The target is aldoketomutase from Bacillota.

Target sequence: MKFDHFNFNVLDLEKSLAFYKEALGLEPVRRKEGDGFTLVYLGDGTGGFALELTWMHGRTEKYDLGEGEFHLALTTADIEAAHKKHEQMGCICFENPAMGIYFIEDPDGYWIEIVPQR

Starting binder: SEIDRRAEKLARRLGRLMSRQNGPEAAEFFADPEVAAEFTEAIRRLLARAAAGEPVDSEAYVEVVEHGDYRLIVELDKDNPRRFRNDFERRQ

This is the structural model for those sequences.
Amino acid sequence: MKFDHFNFNVLDLEKSLAFYKEALGLEPVRRKEGDGFTLVYLGDGTGGFALELTWMHGRTEKYDLGEGEFHLALTTADIEAAHKKHEQMGCICFENPAMGIYFIEDPDGYWIEIVPQR
Amino acid sequence: SEIDRRAEKLARRLGRLMSRQNGPEAAEFFADPEVAAEFTEAIRRLLARAAAGEPVDSEAYVEVVEHGDYRLIVELDKDNPRRFRNDFERRQ
């Protein structure tokens, strides 16, 4: 078995696409149109695991994320540069300075952990 | 209320993250039911102040939870009231 993707359901596909490109450098690598929905797969340039965005057409209600005790993590080679960018974007939602990590929040409230590359 | 529910969820989420990330002393700190209750109330007060549009005085956006030899400084950014910071440290 191999990891393939993780899904986030999003209210505004174009807003989410702009967020993931600007904040994380993630680009669409695959798109599918269905009846009443659109799927976009975001890649990190490695050709492996992808973040799947599901846009349900016409939905306006905010998604209930339950307890919200889950997150996606990405590594970066330059966490100081990433932090400055995310600070300017206003998307930082939690900082743990003792551990040198922080979290950003996407337009739908999904948390992404930013971790220094080993 | 909505603020109360958000505070309960956020306190659980952040407490579990801190417990796993900041070592066994933090895990023991957050395991104490009195600490858990005070941390939840601290977050609730910060969220309520942000929702009320309180002054930009940064001291109004800081809460402290103390227990044993440790304290937790909980901060909501005065310029970005969605941004939390937790500093866990030994008391002086």

Every structure here, and every gain, loss or tie in binding, is computed rather than measured.

## Mutant 1: L10→Y

Problem: L10, in the binder's first helix, packs against target W111. Is L10→Y a mutation I'd regret ordering?

Solution: Probably; predicted binding gets far worse, so the starting design remains the current lead. The model cannot place this mutant with confidence. Tyrosine may be too bulky for the space beside W111.

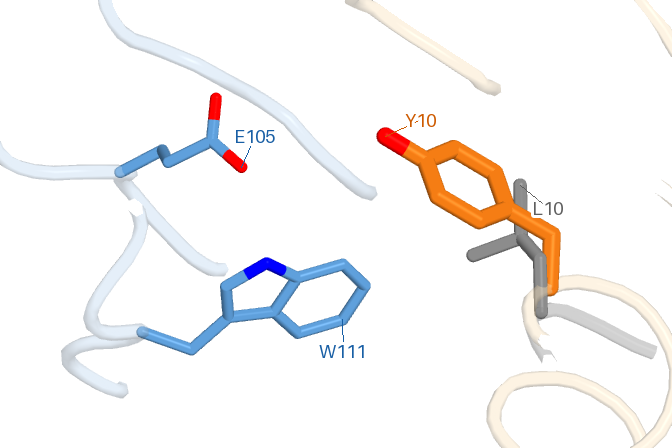
L10→Y near target E105 and W111, with the old side chain gray, the new one orange and target residues blue. Dashes in these pictures mark polar contacts in a single prediction; the text follows the consensus of the predictions, so the two can differ.

## Mutant 2: N80→M

Problem: Binder loop residue N80 hydrogen-bonds to the backbone of target G90. How does N80→M change binding?

Solution: It leaves predicted binding about as is, and N80 stays. Methionine rests against G90 without the hydrogen bond, suggesting that this bond is replaceable.

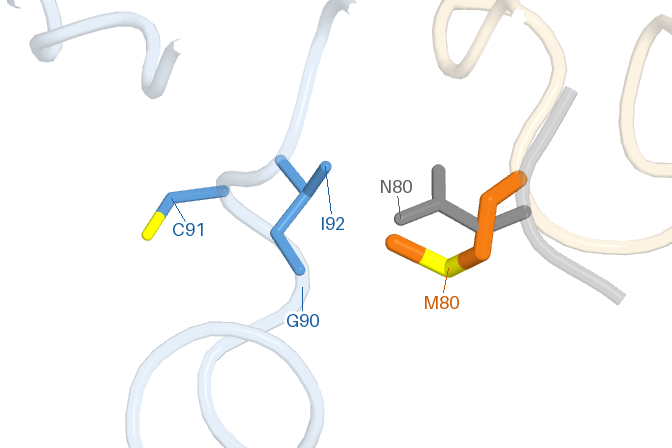
N80→M beside target G90, C91 and I92.

## Mutant 3: F84→T

Problem: F84, in the binder's third strand, pairs backbone to backbone with target C93 and E95. Would swapping the current lead for F84→T improve our hit?

Solution: No, it's predicted to be a lateral change, and is not kept. Threonine preserves the pairing and adds a hydrogen bond to the C93 backbone, while helix contacts shift. Main-chain pairing probably explains the tolerance for a smaller side chain.

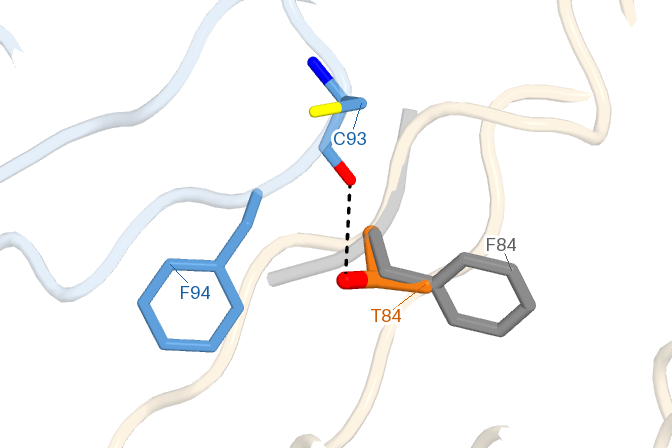
F84→T beside target C93 and F94.

## Mutant 4: L14→I + R85→L

Problem: Binder L14, on the helix, packs against target F94 and W111; binder R85, on the strand, lies against target E95 and P97. Would I regret ordering L14→I + R85→L?

Solution: Probably; predicted binding gets worse, and the pair is dropped. I14 retains only F94, L85 only P97, and binder R13 loses its hydrogen bond to the target F70 backbone. Poorer packing at either site could be responsible, despite new contacts elsewhere.

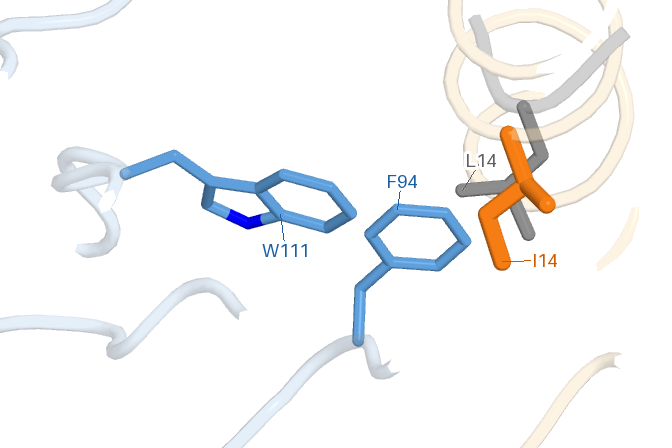
L14→I beside target F94 and W111.

## Mutant 5: F84→W

Problem: Binder F84 makes backbone hydrogen bonds to target C93 and E95. What does F84→W do to binding?

Solution: It boosts predicted binding, and this mutant becomes the current lead. The pairing is unchanged, but binder Q21 now packs against target I101, and binder N22 against target M99. Since threonine was neutral, the larger ring may help indirectly by settling the helix against the target.

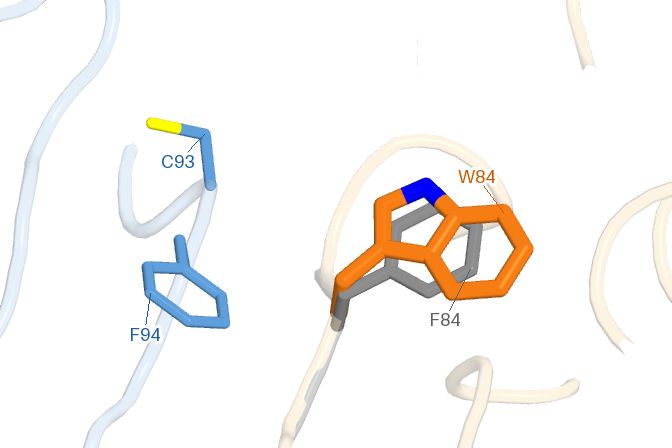
F84→W beside target C93 and F94.

## Mutant 6: R83→H

Problem: Binder strand residue R83 packs against target E87 and I92 and forms salt bridges with target E87 and E95. Would R83→H improve on the current lead?

Solution: No, the prediction is a sideways move, so R83 stays. Histidine packs against I92 and E95 and hydrogen-bonds to E95. Binder R85 picks up a salt bridge to E95, perhaps compensating for those lost, while binder Q21 loses a hydrogen bond to target E113.

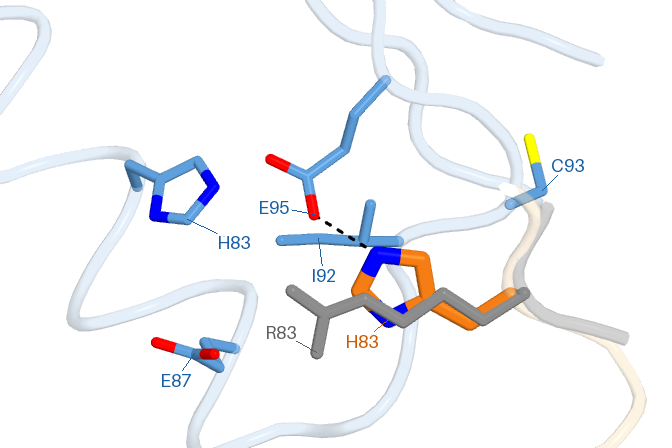
Binder R83→H among the target's own H83, E87, I92, C93 and E95.

## Mutant 7: M18→S + R85→T

Problem: Binder M18, on the helix, packs against target F94, and binder R85 against target E95 and P97. Is M18→S + R85→T an order I'd regret?

Solution: Probably; binding is predicted to weaken, and neither mutation is kept. S18 only grazes F94, and T85 keeps just P97. Small polar side chains plausibly cover these surfaces less well, though their effects cannot be separated.

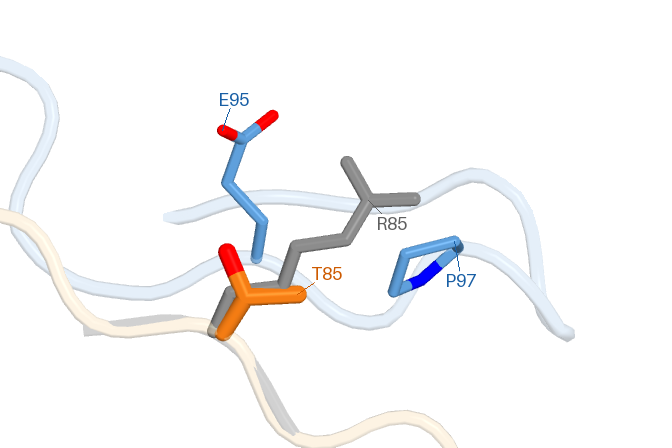
R85→T beside target E95 and P97.

## Mutant 8: R83→H + R85→V

Problem: Binder R83 touches target E87, I92 and E95, and binder R85 touches target E95 and P97. How does R83→H + R85→V affect binding?

Solution: It strengthens predicted binding, giving a new current lead. H83 packs against I92 and E95 and hydrogen-bonds to E95, while V85 retains both of arginine's partners. Because R83→H alone was neutral, valine appears to supply the gain, at least alongside histidine. It is nonpolar and favors strands; leucine and threonine, each tested with another mutation, missed E95.

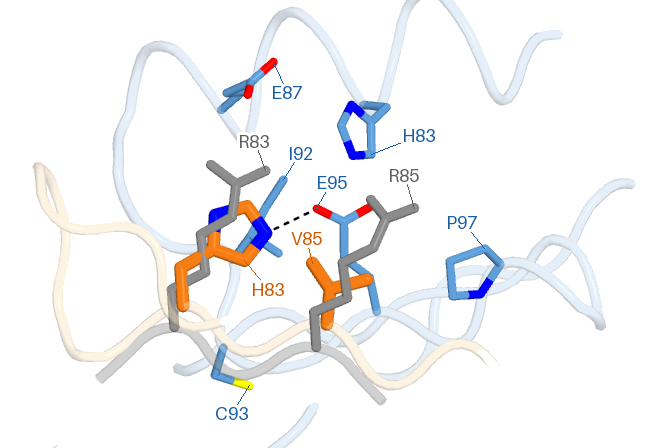
Binder R83→H + R85→V with the target's H83, E87, I92, C93, E95 and P97.

## Mutant 9: V85→N

Problem: Binder V85 sits against target E95 and P97. Would switching to V85→N improve our hit?

Solution: No, it's a large predicted setback, and valine stays. Asparagine touches the same residues, although binder D87 loses contact with P97. Its polarity and weak preference for strands may unsettle the pairing.

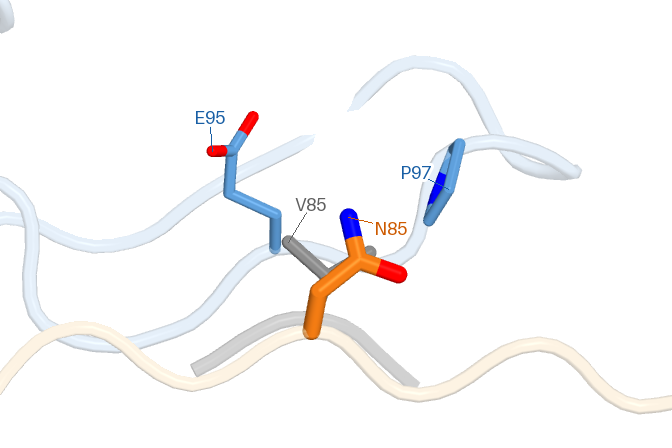
V85→N beside target E95 and P97.

## Mutant 10: L10→F

Problem: Binder L10 began as a packing partner of target W111. Would I regret ordering L10→F?

Solution: Probably; predicted binding falls sharply, so leucine stays. Phenylalanine touches W111, and binder M18 gains contact with target N96, so the contacts don't explain the drop. Together with the tyrosine result, it suggests too little room for an aromatic ring.

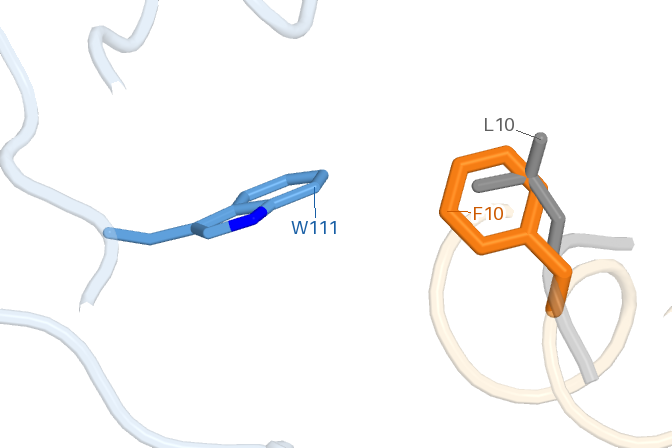
L10→F beside target W111.

## Mutant 11: L14→Y

Problem: Binder L14 packs against the rings of target F94 and W111. How does L14→Y change binding?

Solution: It severely erodes predicted binding and is set aside. Tyrosine reaches both rings, and binder R82 gains a hydrogen bond to the target G90 backbone, but binder W84 loses its backbone bond to target C93. The extra bulk may pry the strands apart.

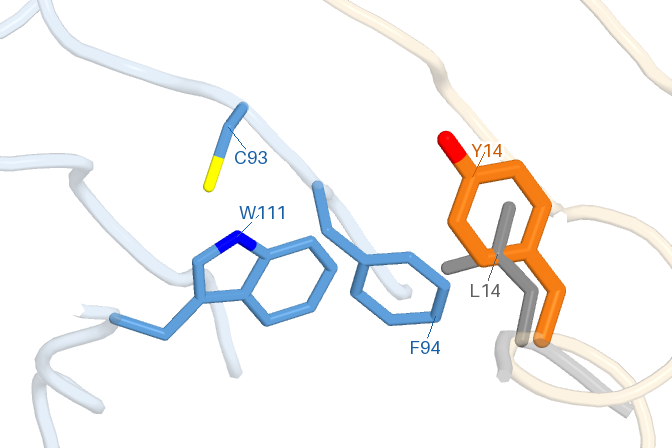
L14→Y among target C93, F94 and W111.

## Mutant 12: D87→T

Problem: D87, in the binder's third strand, packs against target P97. Would trading the current lead for D87→T improve our hit?

Solution: Yes, it's a predicted improvement and becomes the current lead. Threonine only brushes P97, so added contact is not the explanation. It may suit the strand better, or removing a negative charge may help near an acidic target surface.

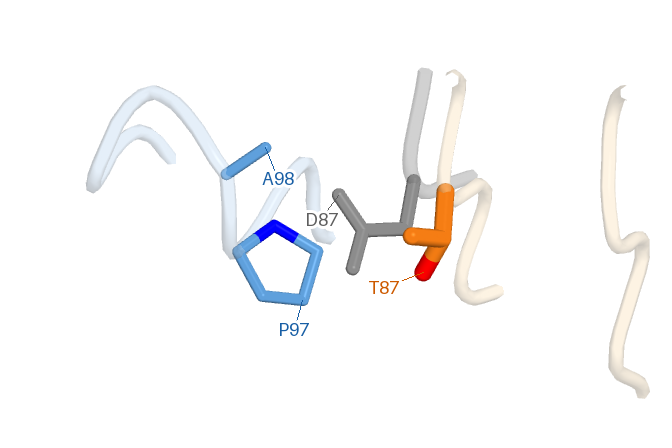
D87→T beside target P97 and A98.

## Mutant 13: Q21→Y

Problem: Binder Q21, on the helix, hydrogen-bonds to target N96 and packs against target I101. Is Q21→Y something I'd regret ordering?

Solution: Probably; predicted binding gets much worse, and glutamine stays. Tyrosine packs against target M99 and I101 and hydrogen-bonds to target E113, but gives up N96. The new contacts apparently cannot replace the fit of the slimmer amide.

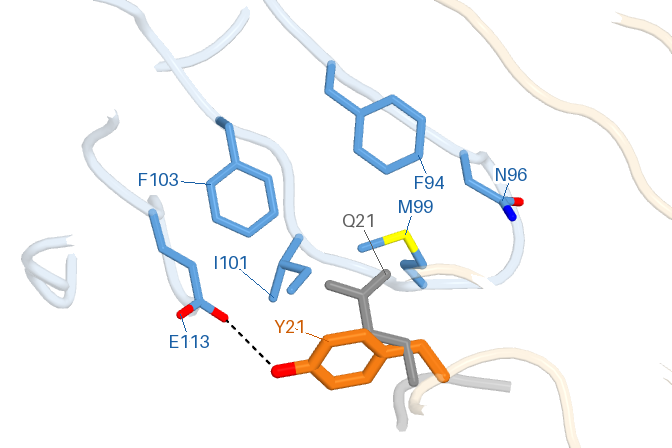
Q21→Y among target F94, N96, M99, I101, F103 and E113.

## Mutant 14: L17→A + R20→Q

Problem: On the binder's helix, L17 packs against target F94 and F103, while R20 grazes target H71. What does L17→A + R20→Q do to binding?

Solution: It cuts predicted binding sharply, and the pair is dropped. A17 keeps F94 but loses F103, and Q20 makes no lasting contact. A gap in the hydrophobic packing is the likelier cause, though neither mutation is tested alone.

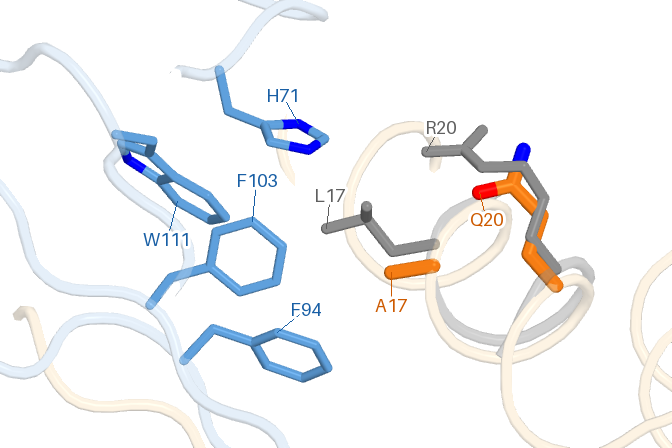
L17→A + R20→Q near target H71, F94, F103 and W111.

## Mutant 15: R12→L + Q21→I

Problem: Binder R12, on the helix, now only skims target E69, while binder Q21 engages target N96 and I101. Would R12→L + Q21→I improve our hit?

Solution: No, a major setback is predicted, so the current lead stands. L12 also skims E69, and I21 trades both partners for target M99, which binder N22 stops touching. As with tyrosine at 21, losing the N96 hydrogen bond may matter, but R12→L could contribute.

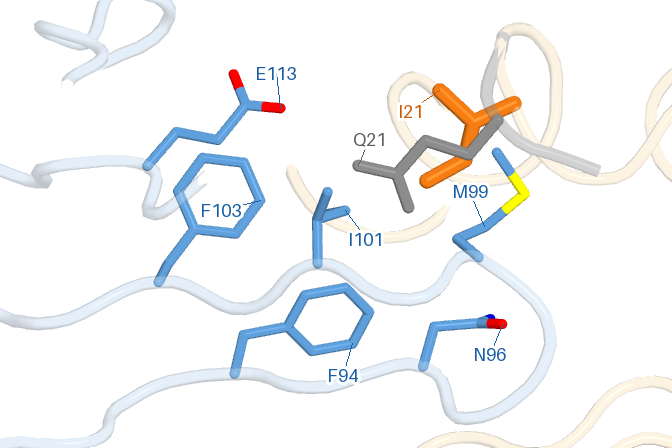
Q21→I among target F94, N96, M99, I101, F103 and E113.

## Mutant 16: R12→Y + R13→M

Problem: Binder R12 lightly touches target E69. Binder R13 hydrogen-bonds to the backbone of target G68 and F70 and packs against target G68, E69 and W111. Would I regret ordering R12→Y + R13→M?

Solution: Probably; predicted binding is far worse, and both arginines stay. Y12 packs against E69 and hydrogen-bonds to it. M13 touches target E67, G68 and W111 but cannot make arginine's hydrogen bonds. Losing those bonds, or positive charge beside this acidic loop, may explain the result; the mutations are not separated.

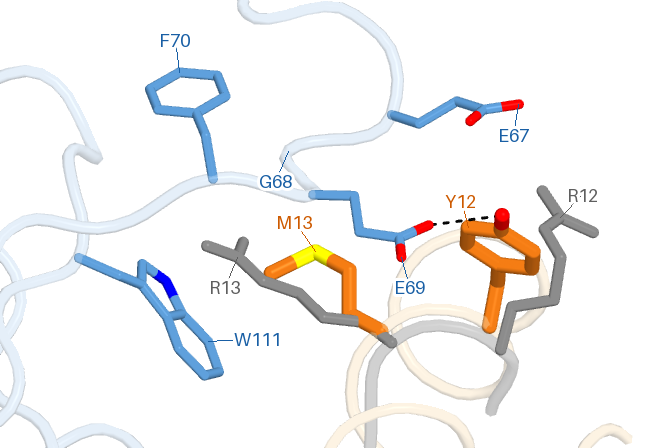
R12→Y + R13→M beside target E67, G68, E69, F70 and W111.

## What this target wants

The best design is mutant 12, which carries R83→H + F84→W + R85→V + D87→T. It has a confidently modelled interface and is predicted to bind far better than the starting design.

Final binder: SEIDRRAEKLARRLGRLMSRQNGPEAAEFFADPEVAAEFTEAIRRLLARAAAGEPVDSEAYVEVVEHGDYRLIVELDKDNPRHWVNTFERRQ

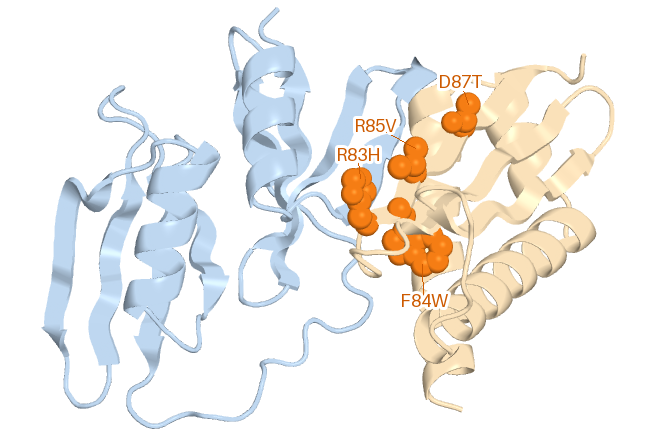
The final complex, with the target pale blue, the binder pale orange and side chains that differ from the start as orange spheres.

The predictions favor a binder strand that pairs with target C93 and E95 through the backbone at positions 84 and 86. They prefer tryptophan at binder position 84, valine at 85 against target E95 and P97, and threonine over aspartate at 87. Positions 80 and 83 tolerate the substitutions tried.

On the binder's helix, they favor flexible hydrophobic side chains, L14, L17 and M18, over the target's aromatic patch of F94, F103 and W111. Polar contacts flank this patch: binder R13 holds the target G68 and F70 backbone, binder R16 pairs with target E69, and binder Q21 and N22 hydrogen-bond to target N96.

The predictions argue against aromatic rings at binder positions 10, 14 and 21, and asparagine at 85. On the weaker evidence of paired mutations, they also discourage shrinking L17 or M18 and replacing R13.